Substitutions in a minibinder against a flavobacterial OmpH family protein

The target is an OmpH family outer membrane protein from Flavobacteriia, and the sequence used may be one domain of it. Its site is an extended, mostly helical surface on which hydrophobic patches alternate with glutamines and charged residues. The binder has 65 residues and contacts the site through two helices and their flanking loops.

Target sequence: MKRIQRLLTVVAFMLAAAPAFAQLNVGYCNTDSIIVKMPEYQTAMAQLEALSAQYRQEIQDLRAEITSKIQNAQANRSTWTQLRLQKEAEEIQTMQNSLEAYQQEAQQDLMTQERALLEPVVEKLQDAVNSVGTENGYDYILDSSVSRGVVIFRKDSHDISQKVLAKLGLI

Starting binder: EEVDFYDIEENYRRRSRRQAARAARRAYNALRSGRRRHHRHHRHRLFSHFRSAFRFRLIARLYSP

Every structure and binding effect described here is computed rather than measured. Each mutant is built from the best design so far, the incumbent, and compared with it. Substitutions always refer to the binder.

The first mutant combines F5N, L46D and Y63N. In helix 1, F5 packs against target A73, Q74, L85, A89 and I92. In helix 2, L46 touches target T31 and Q126, and Y63 meets target Q103 and Q107. Predicted affinity falls, and no reliable pose emerges. Replacing bulky side chains with small polar ones probably costs packing, though the blame cannot be divided.

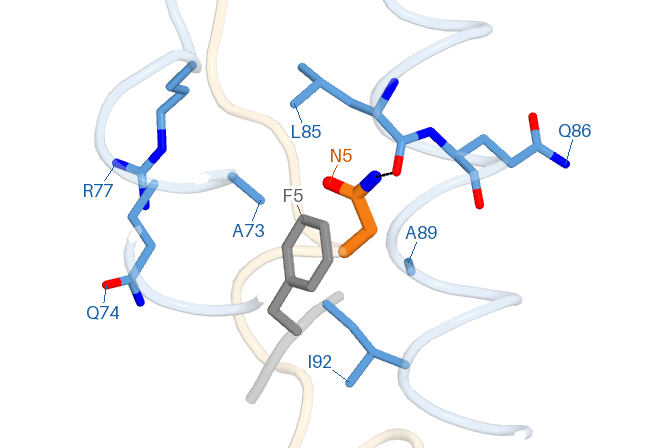
F5N near target A73, L85, A89 and I92, with the old side chain gray, the new one orange and target residues blue. Dashes in these pictures mark polar contacts in a single prediction; the text goes by what most predictions agree on, which may be fewer bonds.

Next come E1M, I8N and L62K. The terminal E1 grazes target Q82, I8 rests on target A89 and Q93, and L62 lies against target A106, Q107 and L110. The result is a predicted loss, with the binder's placement uncertain. Polar groups at 8 and 62 may be costly to bury.

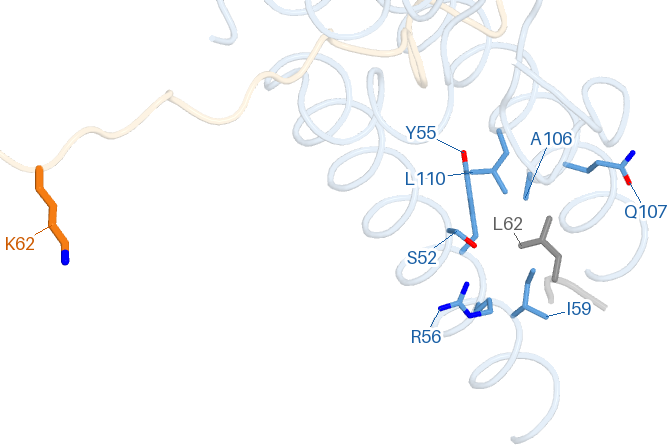
L62K laid onto the earlier pose, near target Y55, A106, Q107 and L110.

E2L, F5Y, E9L and R57V are tried together. E2 and R57 form salt bridges with target R77 and E49, respectively, F5 occupies its hydrophobic patch, and E9 touches target I70. The set is predicted to impair binding and yields no trustworthy complex. Removing the charge pairs or pushing a hydroxyl into the patch could each contribute.

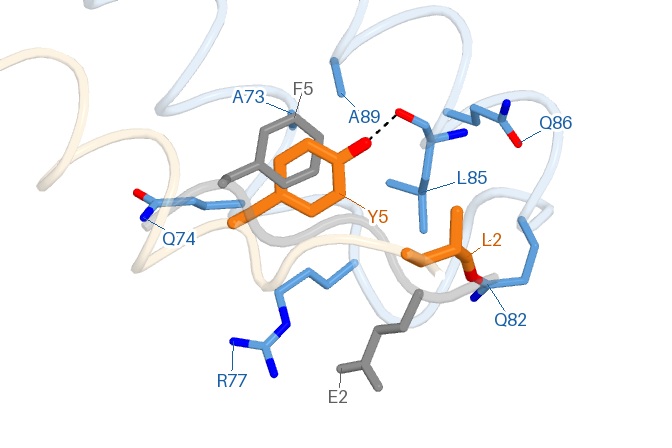
F5Y and E2L near target A73, R77, Q82 and L85.

The following mutant carries F5L, E9P and R45G. F5 and E9 face target L85 and I70, respectively, while R45 makes a backbone hydrogen bond with target R148. Predicted affinity drops, and the pose is unresolved. Proline and glycine tend to destabilize helices, so this need not reflect on leucine at 5.

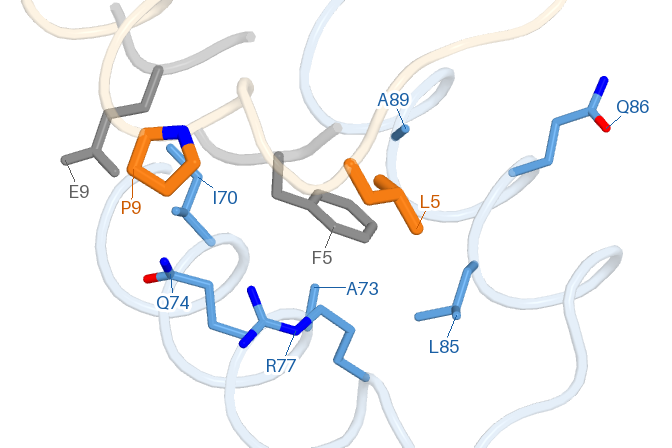
F5L and E9P near target I70, A73, Q74 and L85.

H44Y and L46W alter the entry to helix 2. The loop residue H44 has no steady partner, and L46 touches target T31 and Q126. Predicted binding is about the same. Y44 reaches target V122, while W46 packs on target T31, V122 and L125 and hydrogen-bonds to Q126. Losses nearby, including the bond from binder H49 to target D32, may offset this.

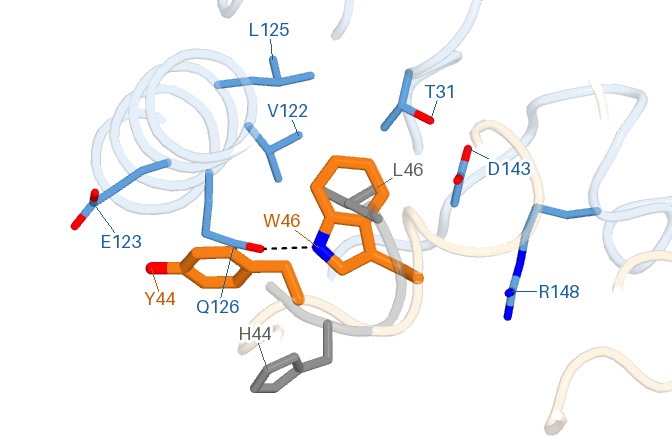
L46W and H44Y near target T31, V122, L125 and Q126.

R15K, L46S, L58R and L62Q follow. R15 pairs with target E100, and the leucines lie against target T31, L48 and L110, respectively. This is a predicted loss without a dependable pose. Lysine keeps the charge at 15, so the polar replacements for leucine are the likelier cause.

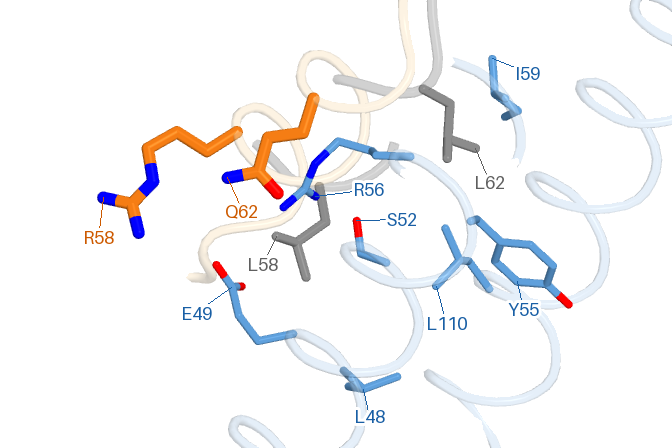
L62Q and L58R laid onto the earlier pose, near target L48, E49, Y55 and L110.

Y12V stands alone, changing a helix 1 tyrosine that packs on target Q96 and L99. Predicted affinity rises, and this mutant becomes the incumbent. V12 touches target I66 and Q96, binder I8 reaches target I70, and binder R15 reaches target Q96, although E2 loses its salt bridge. The smaller side chain may let the helix settle more snugly.

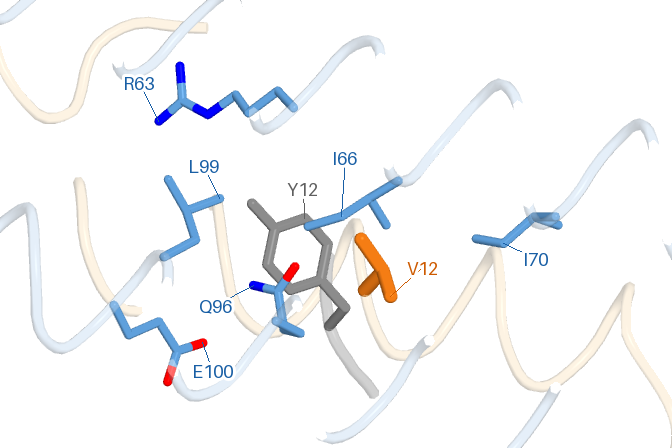
Y12V near target I66, I70, Q96 and L99.

S64L changes a tail residue that makes a backbone hydrogen bond with target R63. Predicted affinity holds level, so the incumbent stays. L64 keeps that bond and adds a backbone bond with target Q60, but its side chain seems to find nothing to pack against.

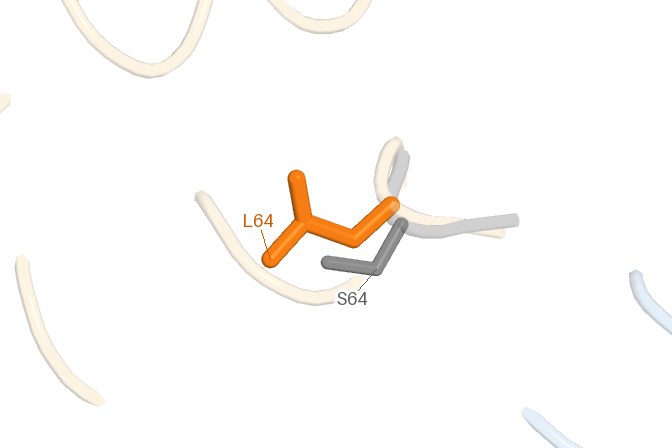
S64L, with no target residue close enough to be drawn.

The next mutant joins Y6D, S16Q, L46W and Y63F. Y6 rests on target Q74, S16 skims target Q96, L46 sits by target T31, and Y63 hydrogen-bonds to target Q104 and Q107. Together they give a predicted gain, and all are carried forward. D6 bonds to target Q74 and pairs with R77, while Q16 packs on target R63 and bonds to Q96. W46 covers target T31 and L125 and bonds to Q126, and F63 packs on target Q103 and Q104. Better polar pairing and more buried surface may both help, but no substitution is isolated.

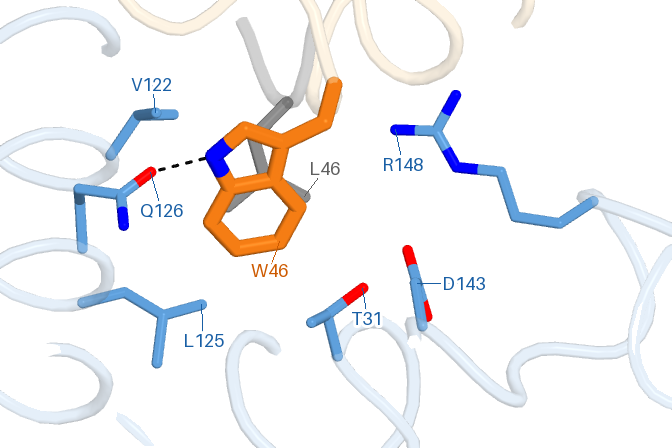
L46W near target T31, L125, Q126 and R148.

F50R replaces a helix 2 ring that packs on target I35. Predicted binding is essentially unchanged, and the substitution is not kept. R50 forms a salt bridge with target D32 and a hydrogen bond with Y41, apparently an even trade for the ring's packing.

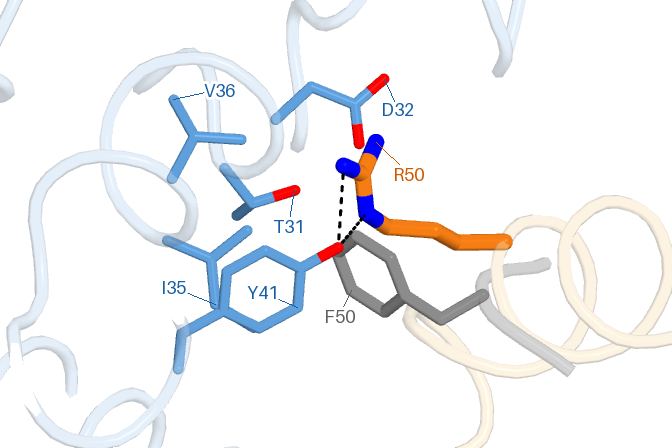
F50R near target D32, I35 and Y41.

H49T is paired with F63Y. H49 touches target S147, and F63 lies on target Q103 and Q104. There is no clear predicted change. T49 makes only glancing contact, while Y63 regains its bonds to target Q104 and Q107. The effects may cancel, or both may be minor.

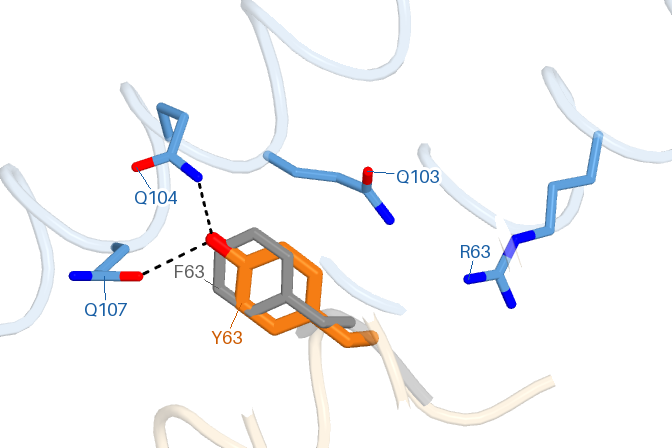
F63Y near target R63, Q103, Q104 and Q107.

H44Y is now tried alone, with H44 packing on target V122, E123 and Q126. The substitution is neutral for predicted affinity. Tyrosine touches the same residues, suggesting that either ring serves here.

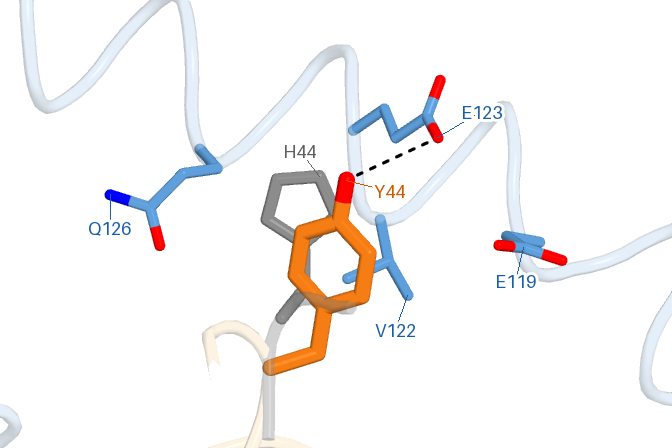
H44Y near target V122, E123 and Q126.

D6L and Q16E revisit helix 1, where D6 engages target Q74 and R77, and Q16 engages target R63 and Q96. Predicted affinity barely moves. L6 only brushes target Q74, while E16 forms a salt bridge with target R63. One charge pair may compensate for the other.

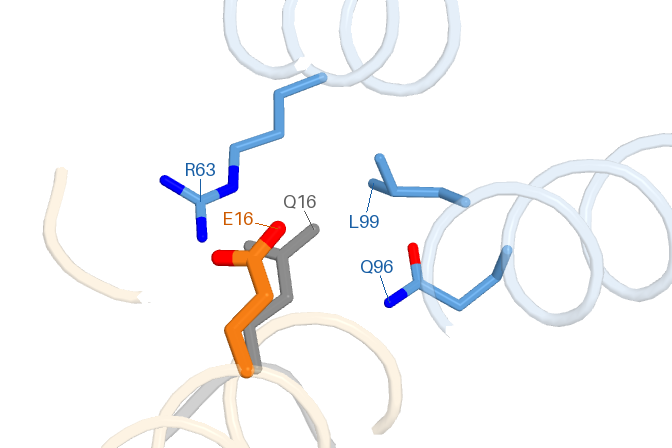
Q16E near target R63, Q96 and L99.

V3L and E9D come next. The loop residue V3 touches target Q86, and E9 packs on target I70 and bonds to Q74. Neither a gain nor a loss is predicted. L3 extends onto target L85 and A89, while the shorter D9 keeps I70 but drops the bond, perhaps balancing the added packing.

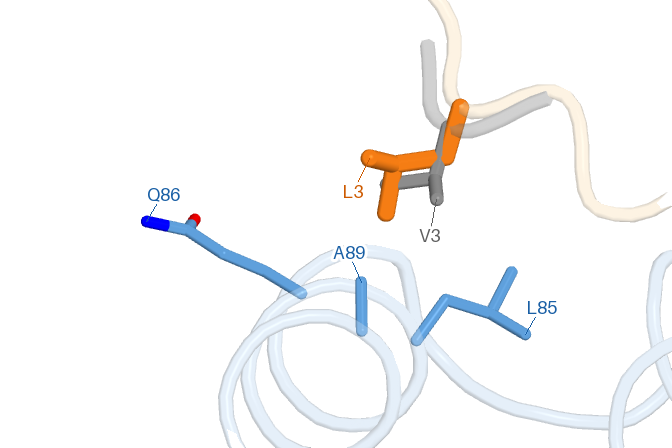
V3L near target L85, Q86 and A89.

R43Y and F50M replace a loop arginine paired with target E123 and the ring on target I35. Predicted binding stays comparable, and the incumbent is retained. Y43 has no stable partner, and M50 packs on target Y41. The salt bridge appears dispensable in this combination.

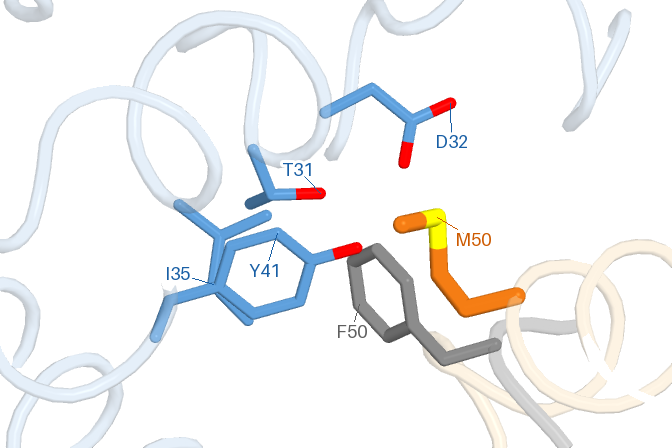
F50M near target D32, I35 and Y41.

Another mutant combines E2P, F50R and F54I. E2 by now only grazes target Q82, F50 touches target I35, and F54 packs on target L48, L110 and E114. The combination is predicted to improve binding and becomes the incumbent. P2 remains peripheral. R50 engages target D32 and Y41 while keeping contact with I35, and I54 turns to target Y41 and M45. Since F50R alone is neutral, the gain presumably needs one of its companions, perhaps I54 repacking beside it.

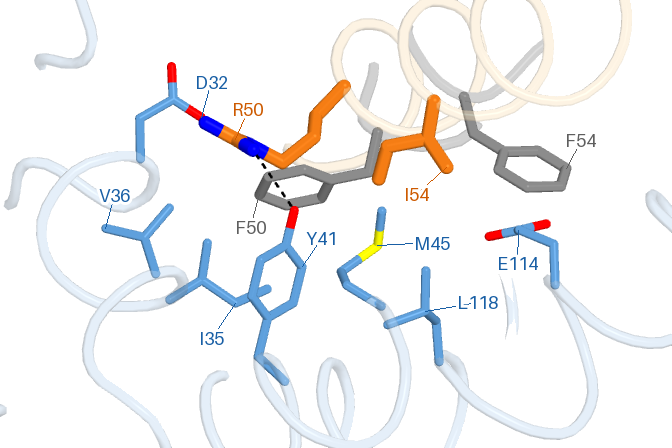
F54I and F50R near target D32, I35, Y41 and M45.

Q19N and L58I are conservative substitutions. Q19 packs on target E100 and bonds to Q104, while L58 lies against target L48, E49 and S52. Predicted affinity rises, and both are kept. N19 hydrogen-bonds to target E100, and I58 packs on target L48 and L110. Isoleucine may fit better between these leucines, though the new bond could matter as much.

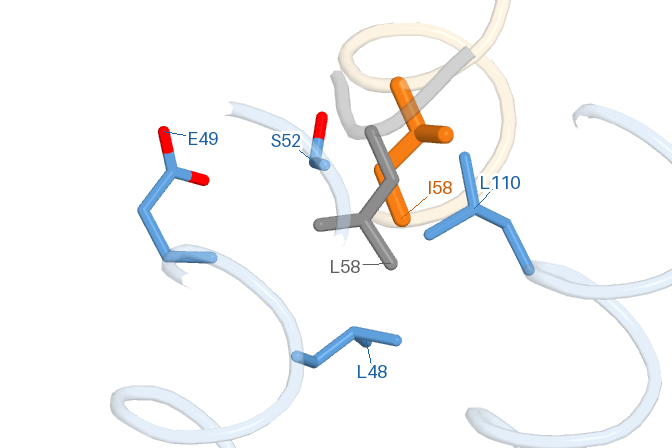
L58I near target L48, E49, S52 and L110.

H44Y, H49F, I59T and R61E are then combined. H44 now hydrogen-bonds to target E123 and Q126, and H49 touches target S147. Binder I59 packs on target Q107 and M111, and R61 pairs with target E49 while close to the like-charged R56. A predicted loss follows. Y44 keeps the packing without the bonds, F49 stays on target S147, T59 leaves target M111 for L110, and E61 pairs with target R56 instead of E49. The lost bonds or the more polar residue at 59 may be responsible, but the contacts do not settle it.

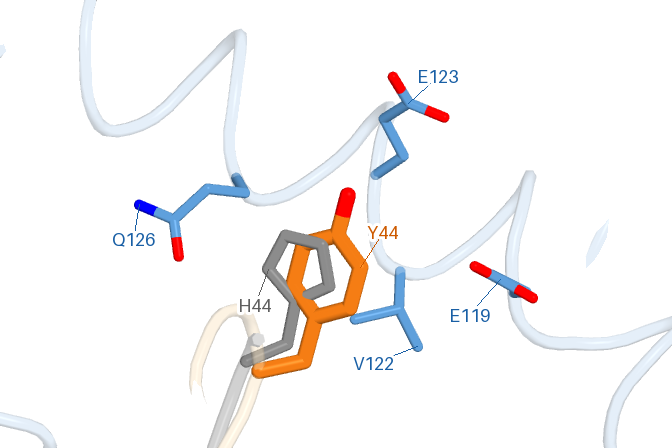
H44Y near target E119, V122, E123 and Q126.

The best design overall is the incumbent carrying E2P, Y6D, Y12V, S16Q, Q19N, L46W, F50R, F54I, L58I and Y63F. Its predicted binding is far better than that of the start, and its interface is modelled with confidence.

Final binder: EPVDFDDIEENVRRRQRRNAARAARRAYNALRSGRRRHHRHHRHRWFSHRRSAIRFRIIARLFSP

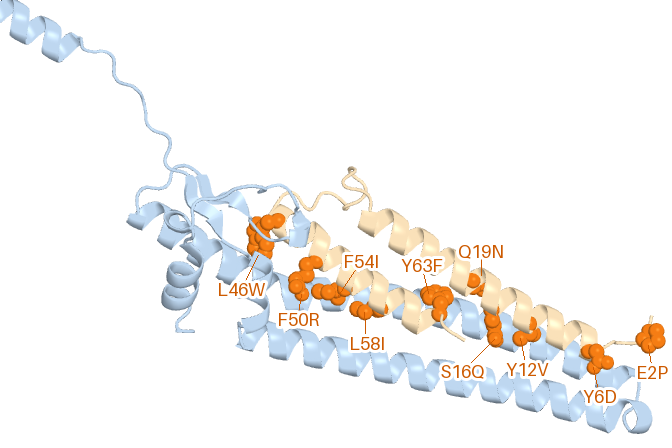
The whole final complex, with the target pale blue, the binder pale orange and side chains that differ from the start as orange spheres.

The predictions favor hydrophobic contacts along both binder helices, bordered by polar partners. On helix 1, F5 covers target A73, L85, A89 and I92, and I8 meets target I70 and A89. Valine is preferred to tyrosine at 12, the only gain traced to a single substitution. Binder D6, R15, Q16 and N19 supply polar contacts to target Q74, Q96 and E100.

On helix 2, the favored design sets W46 and F47 against the target surface around I35 and V122. Aliphatic side chains at 54, 58, 59 and 62 cover target M45, L48, L110 and M111, and an aromatic ring at 63 lies on target Q103. Arginines at 50, 51 and 55 meet target D32, E114 and E119, although position 50 also accepts phenylalanine or methionine.

The predictions argue against polar replacements at 5, 8, 46, 58, 59 and 62, and against proline or glycine within the helices, with the caution that each was tested only alongside other substitutions. Extra bulk at binder positions 3, 44 and 64 brings no predicted benefit, and a new salt bridge does not by itself guarantee one.